User: Which surface of the Knr4/Smi1-like domain-containing protein from Bacillales does this 68-residue minibinder cover?

Target: MRYNNIKSLIRDNASSHSFEALSEAEIKRELEVEGIPEDYIAFLREVGYGTVNRNDFNFYSGLVEVDEILGHLYDEDSHPELKDVLLFGDNFAGDAVGFLITDNWAIVEIWHDDNLSINPREEATFEEFVITIF

Starting binder: MTKEEVKQKQKEALEDYVENYDKLTPEERYARKKKILEYSRQLLQLGASDEEFDYFKDLMYEAFIVNQ

The two are predicted to dock like this:
Amino acid sequence: MRYNNIKSLIRDNASSHSFEALSEAEIKRELEVEGIPEDYIAFLREVGYGTVNRNDFNFYSGLVEVDEILGHLYDEDSHPELKDVLLFGDNFAGDAVGFLITDNWAIVEIWHDDNLSINPREEATFEEFVITIF
Amino acid sequence: MTKEEVKQKQKEALEDYVENYDKLTPEERYARKKKILEYSRQLLQLGASDEEFDYFKDLMYEAFIVNQ
Repeated sequence: MRYNNIKSLIRDNASSHSFEALSEAEIKRELEVEGIPEDYIAFLREVGYGTVNRNDFNFYSGLVEVDEILGHLYDEDSHPELKDVLLFGDNFAGDAVGFLITDNWAIVEIWHDDNLSINPREEATFEEFVITIF
Repeated sequence: MTKEEVKQKQKEALEDYVENYDKLTPEERYARKKKILEYSRQLLQLGASDEEFDYFKDLMYEAFIVNQ
């Protein structure tokens, strides 16, 4: 399995991390997203969704459009590429993290207090990102 | 650091963040938020109670989300 070390960290620190499993139906729904990264789907299957260190990061139960979470902050100057971002979580501080589909699913952050600017992360893959969180 | 030292540093960082918010660039705001969140992780590692942790969680929400 891809995330055995992460699962061990969660188990060994259960008072700090709160994760829920997804149903098979929820996984199938996420699989309908064309091009969804294999390492992200593996995370949903093996780990699930939830909160790291109570307030460090929250992984969503699936991919969410920016409009669904931050649509109230859109204005006429908002970047048109926001419609091409699918979010997988946030840091509890107004910054959401997701994939920019049109940039080969690169990992980006959306900063709520900078006009929803799209900020590339250094990690090349979802799995690399997960390692930085735990 | 001790738990009480981390609490003090986190309080000071939050107060400074709120006071200087308008003077900070987006990159500076982001860096400060990351450091303040790290103090919360340190409090957990140092055995902070739920009450102690939730106190700072509420302060962070006010500073990061409700601020301005």

Reply: It covers two neighboring patches. One combines the target's A93 and W111 with acidic D95, E109, D113 and D114, and meets binder residues including Y21, Y30, K33 and F64. The other, the target's polar N53–R54–N55 loop, meets the later part of binder helix 2 and the early part of helix 3. All structures and binding effects here are computed, with no experimental measurements behind them.

User: What happens with the binder swaps D54N and F64I?

Reply: This variant is disfavored by the calculation. In helix 3, binder D54 forms a salt bridge with target R54, and F64 rests against target A93. Losing either the charge or the broad ring could matter, but the variant cannot be placed reliably on the target. The starting design stays.

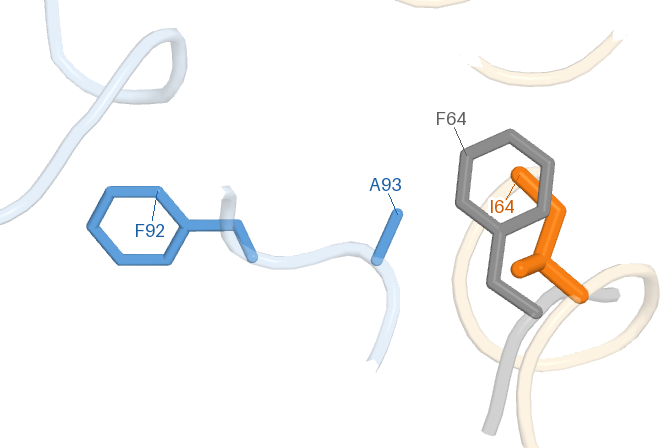
F64I beside target F92 and A93, with the old side chain gray, the new one orange and target residues blue. Throughout, dashed lines are the polar contacts of just the one model drawn; a bond that most other predictions lack is treated as absent in the text.

User: What about Y21F with Q68N?

Reply: The predicted effect is positive, making this the best design so far. In helix 1, removing the hydroxyl trades a hydrogen bond to target D113 for packing against it. At the binder's tip, N68 grazes target H112, where Q68 has no steady partner. These small changes do not clearly explain the gain.

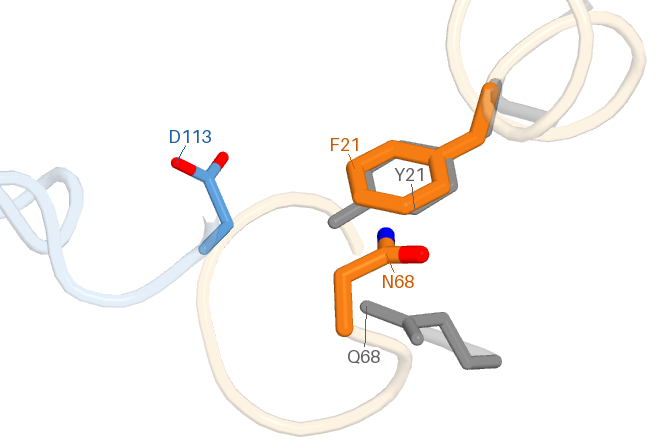
Y21F and Q68N, shown with target D113.

User: And adding Y30G, K57L and I65M?

Reply: They are predicted to be very damaging. Y30 in helix 2 lies against target D95, E109 and W111 and hydrogen-bonds to E109, while K57 and I65 meet target N55 and A93, respectively. No dependable binding arrangement emerges. Deleting the ring is a plausible cause, though the swaps are not separated.

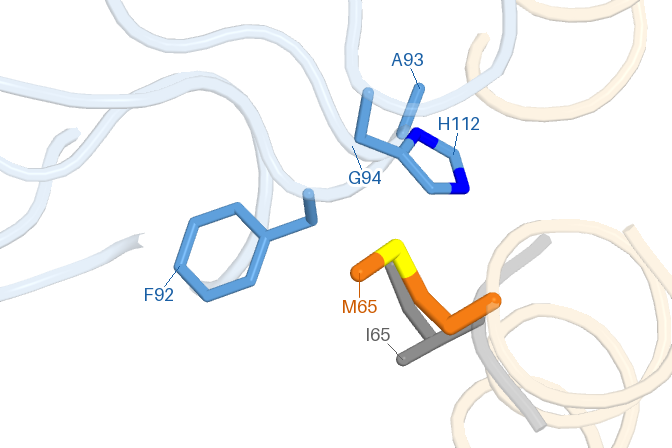
I65M with target F92, A93, G94 and H112.

User: How do D50E and F53Y fare?

Reply: The pair is strongly disfavored. In helix 3, D50 pairs with the charge of target R54, and binder F53 lies along target R54 and N55. Both swaps are conservative, yet the variant's placement is uncertain, perhaps because this loop accommodates a longer acid or an added hydroxyl poorly.

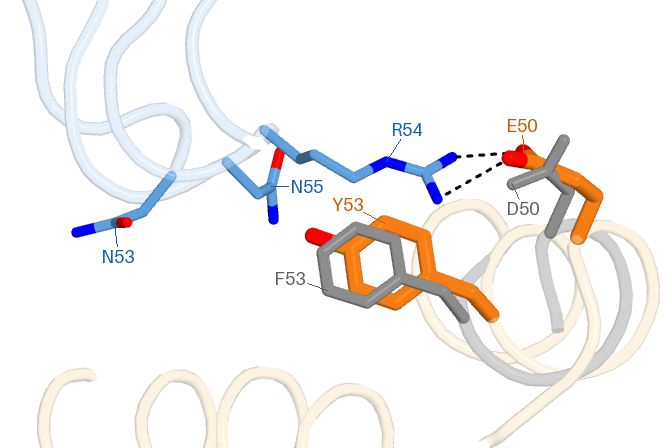
F53Y and D50E beside target N53, R54 and N55.

User: What do R41P, F53L and K57M do?

Reply: This variant is predicted to bind much more weakly. P41 sits against target N53 and D56, which R41 only brushes. Binder L53 keeps target R54 but loses N55, and M57 reaches target F92 as well as N55. Elsewhere, binder S40 gains a hydrogen bond to N55 and L44 leaves N53. Proline may strain helix 2, which added contacts need not offset.

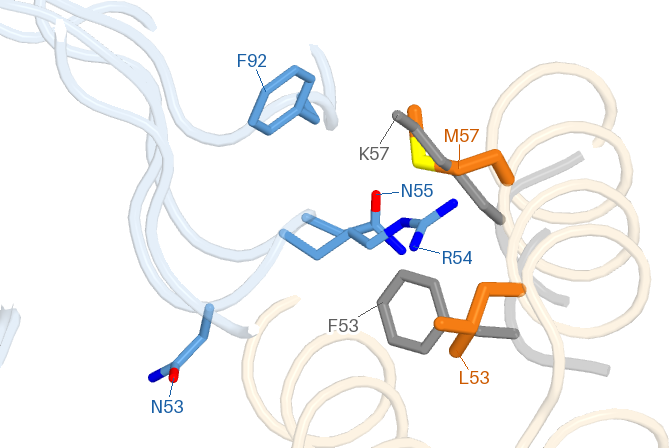
F53L and K57M with target N53, R54, N55 and F92.

User: What if F53L comes with K33R?

Reply: That is predicted to be tolerated, with essentially no change, and is not carried forward. R33 in helix 2 keeps lysine's salt bridges to target D95 and D113 but loses its hydrogen bond to the A93 backbone. L53 again gives up target N55. Binder R29 trades a backbone hydrogen bond for a salt bridge at D113, and L37 settles against target N91, so gains and losses may cancel.

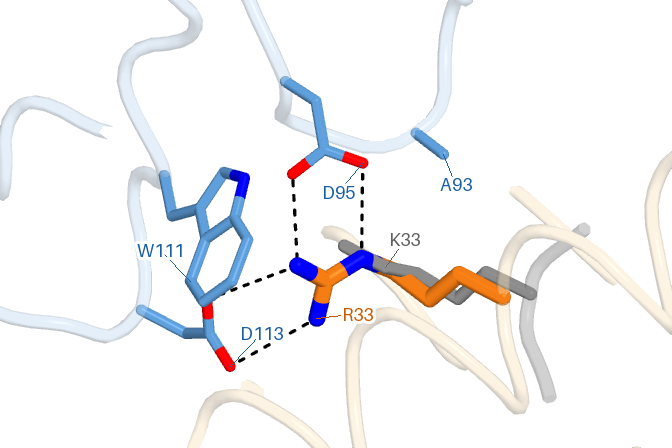
K33R with target A93, D95, W111 and D113.

User: How about R29K and M60Y?

Reply: They are computed to be highly unfavorable. Binder R29 hydrogen-bonds to the backbone of target D113, and M60 lightly touches target N55. Lysine might lack the reach, or tyrosine might crowd the loop, but there is no trustworthy modelled complex to check.

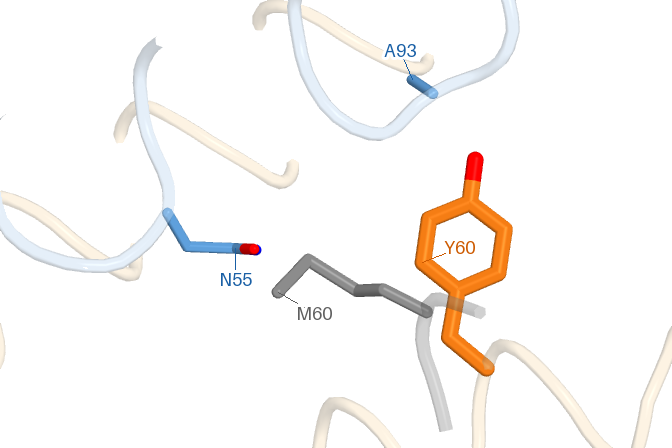
M60Y near target N55 and A93, with the variant laid onto the earlier design's pose.

User: And Y30W with K33I?

Reply: The predicted effect is strongly negative, and the new contacts are unresolved. Tryptophan is bulkier than Y30 and lacks the hydroxyl that can bond to target E109. Isoleucine cannot replace K33's salt bridges to target D95 and D113. Both seem poor matches for this acidic patch.

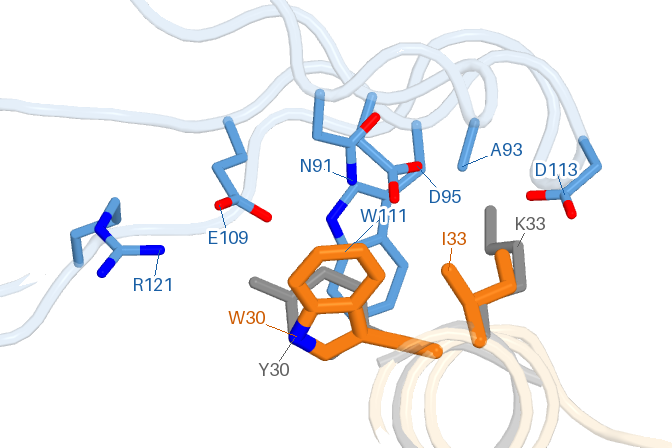
Y30W and K33I laid onto the earlier design's pose, with target N91, A93, D95, E109, W111, D113 and R121.

User: What comes of R41K and D50G?

Reply: The calculation strongly disfavors them. R41 only skims target N53 and D56, whereas D50 has a salt bridge to target R54. Glycine removes that charge and may loosen helix 3, although the variant yields no reliable geometry to support this.

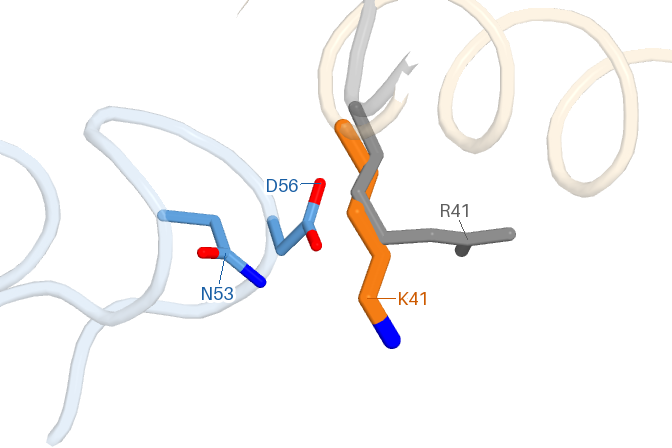
R41K beside target N53 and D56.

User: What about Q10K and F21Y in helix 1?

Reply: Much weaker binding is predicted, with no convincing placement. Q10 has no steady target contact, and F21 lies against target D113. Since tyrosine at 21 hydrogen-bonds to D113 in the starting design, the contacts do not explain so large a drop.

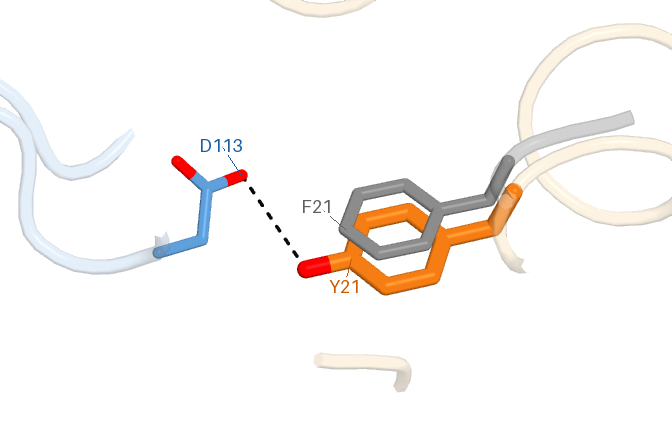
F21Y beside target D113.

User: How does K33R do alongside L37K?

Reply: This pair is predicted to be advantageous and joins Y21F and Q68N in the best design so far. L37 in helix 2 makes only glancing contacts, but K37 hydrogen-bonds to the backbones of target N55, D56 and N91. R33 keeps the salt bridges to target D95 and D113 while losing A93, and binder R29 gains one to D113. Lysine's amine suits exposed backbone carbonyls, a likely contribution, though L37K is not tested alone.

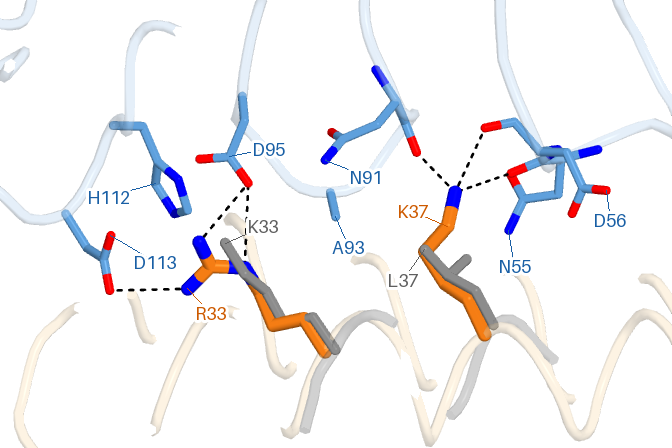
K33R and L37K with target N55, D56, N91, A93, D95, H112 and D113.

User: And Q10I with Y30H?

Reply: The variant is predicted to bind more tightly, so both swaps are kept. H30 retains tyrosine's hydrogen bond to target E109 and contact with W111, while shedding its packing against D95 and E109. Binder R33 gains a hydrogen bond to the target's A93 backbone. A smaller polar ring may fit better, but position 10 could contribute indirectly despite having no steady target contact before or after.

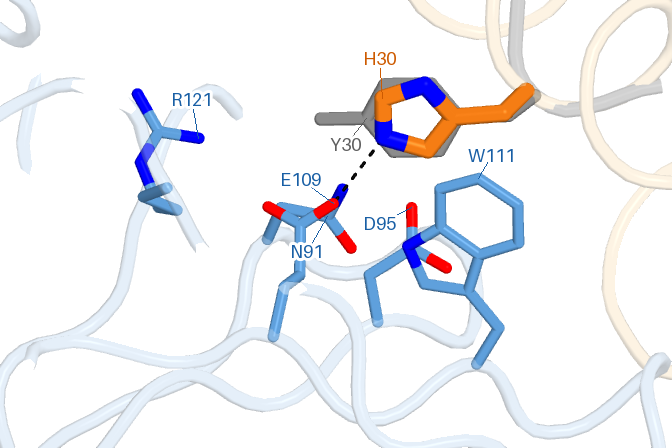
Y30H with target N91, D95, E109, W111 and R121.

User: What is the effect of R29K and F53T?

Reply: It is computed to be very unfavorable. R29's salt bridge to target D113 fades to a faint touch with lysine. T53 holds target R54 but not N55, and binder K37 loses its bond to the target's D56 backbone while settling against N91. Lysine's shorter reach and threonine's low helix preference are both possible causes.

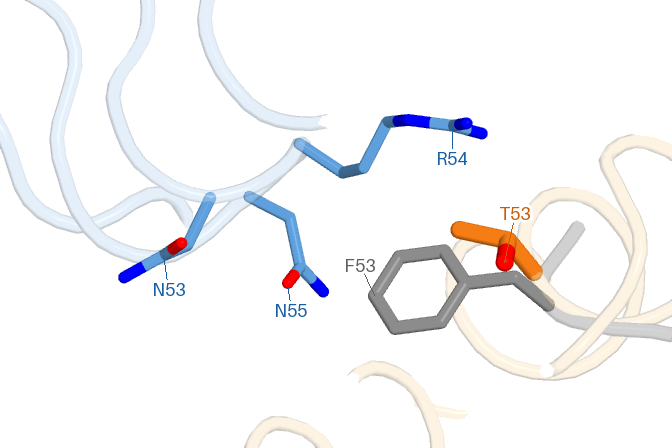
F53T beside target N53, R54 and N55.

User: What about R33Y and F53L?

Reply: These are predicted to be severely damaging. Y33 hydrogen-bonds to target N91 and lies against N91 and A93, but forfeits the salt bridges to D95 and D113. L53 loses target N55, and binder K37 loses its D56 backbone bond, though H30 gains a bond to D95. Because F53L is tolerated alongside K33R, the missing charge at 33 is the likelier problem.

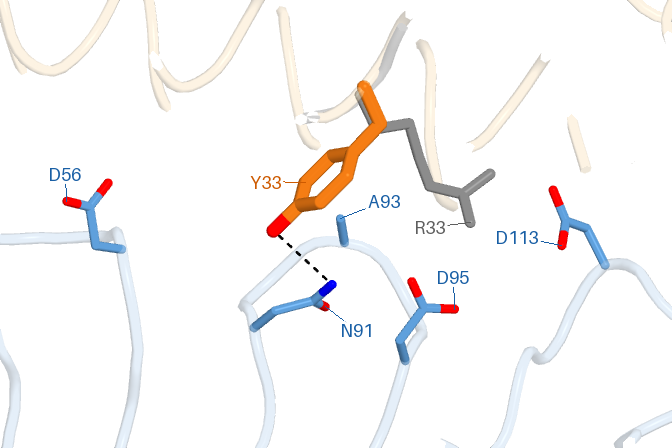
R33Y with target D56, N91, A93, D95 and D113.

User: How do K34E, F53L and K57A fare together?

Reply: They are favored by the calculation, giving a new best design so far. L53 keeps only target R54, and A57 scarcely reaches target N55, where K57 makes firm contact. E34 puts a negative charge near target D95, where K34 has no steady partner. None of this obviously helps. Binder K37 does exchange its N55 backbone bond for a salt bridge with target D56, which may compensate.

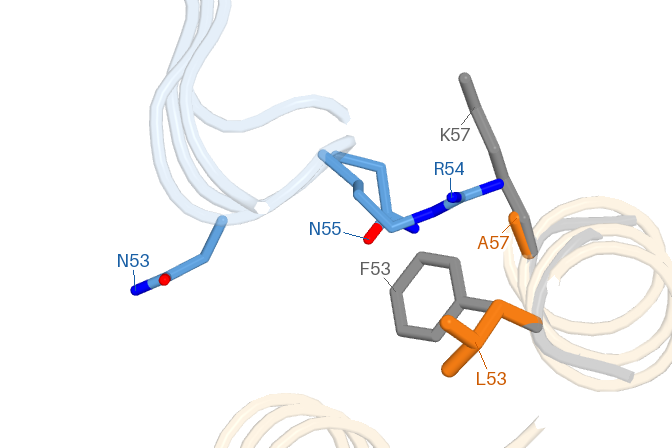
F53L and K57A beside target N53, R54 and N55.

User: And R33Y, L44N and I65L on that design?

Reply: The predicted effect is sharply negative, and the binder shifts. Y33 meets target N91 and A93 without arginine's salt bridges. N44 replaces leucine's packing at target N53 with hydrogen bonds to N13, S16 and N53, while L65 loses target A93. Binder H30 moves its hydrogen bond from E109 to D95, and R29 loses its bond to the D113 backbone. The new polar contacts apparently cannot make up for these losses.

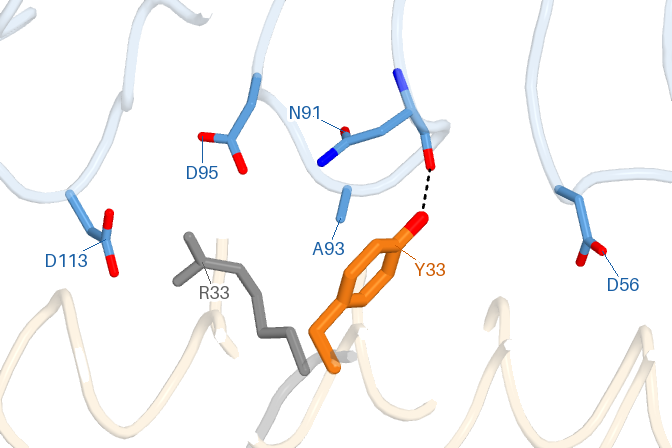
R33Y among target D56, N91, A93, D95 and D113.

User: What do L44E and F64G do?

Reply: They are heavily disfavored, leaving the bound arrangement uncertain. L44 rests on target N53, while F64 covers target A93 and hydrogen-bonds through its own backbone to H112. Introducing a charge at one site and deleting a ring at the other probably removes useful nonpolar contact.

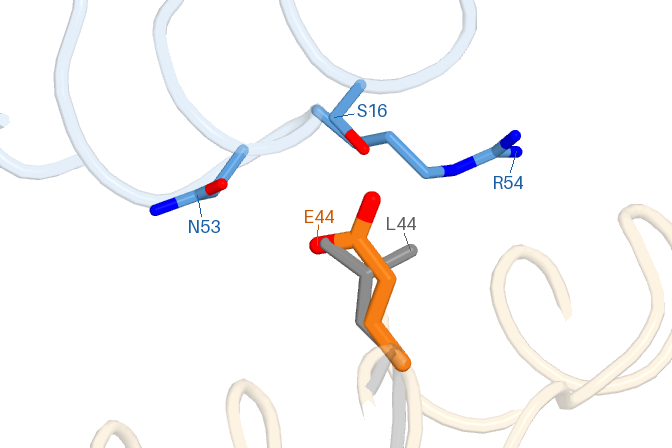
L44E near target S16, N53 and R54, with the variant laid onto the earlier design's pose.

User: What about R33Y with E34K?

Reply: This variant is predicted to bind far more weakly. K34 removes the like-charge pairing with target D95 but makes no steady contact. Y33 again trades the D95 and D113 salt bridges for contact with N91. Binder K37 regains the N55 backbone but loses its bonds to D56 and N91. A positive charge next door seemingly cannot substitute for one at 33.

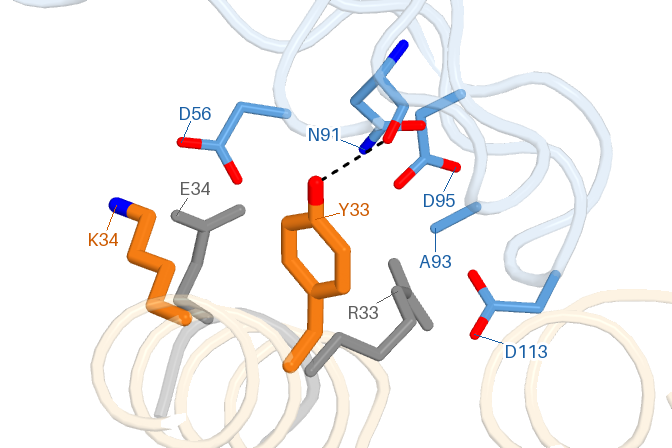
R33Y and E34K with target D56, N91, A93, D95 and D113.

User: Which design comes out best overall?

Reply: The one carrying Q10I, Y21F, Y30H, K33R, K34E, L37K, F53L, K57A and Q68N. It is strongly favored over the start, and its interface is predicted with confidence.

Final binder: MTKEEVKQKIKEALEDYVENFDKLTPEERHARREKIKEYSRQLLQLGASDEELDYFADLMYEAFIVNN

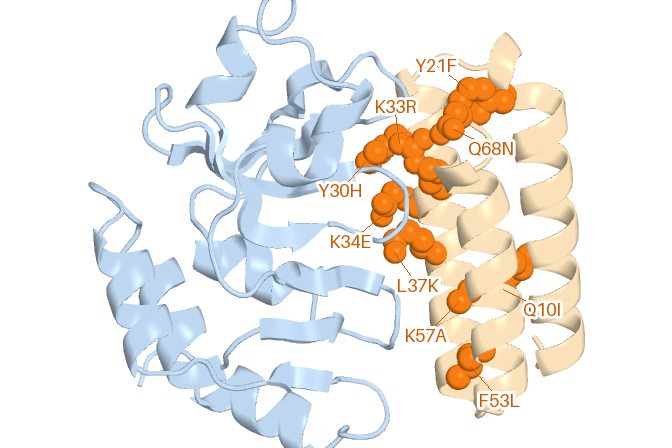
The whole final complex, with the target pale blue, the binder pale orange and side chains that differ from the start as orange spheres.

User: What does this target want from a binder?

Reply: The predictions favor long, positive side chains along helix 2, facing the target's acids and backbone carbonyls: R29 at D113, R33 at D95 and D113, and K37 and R41 at D56. At binder position 30 they favor a modest polar ring, such as histidine, that bonds to target E109 and joins binder P26 and E27 against W111.

Around these, the favored design keeps binder D50 and D54 paired with target R54. Nonpolar side chains supply the packing: F21 at target D113, L44 at N53, L53 at R54, and F64 and I65 at A93. Position 57 can be small.

The predictions disfavor variants that remove the charge at 33, shorten R29 to lysine, alter the aspartates facing R54, or put glycine or proline into the contacting helices. Extra hydrogen bonds do not guarantee a gain, and conservative swaps are not always harmless. Since every variant combines swaps, these preferences for individual positions remain inferences.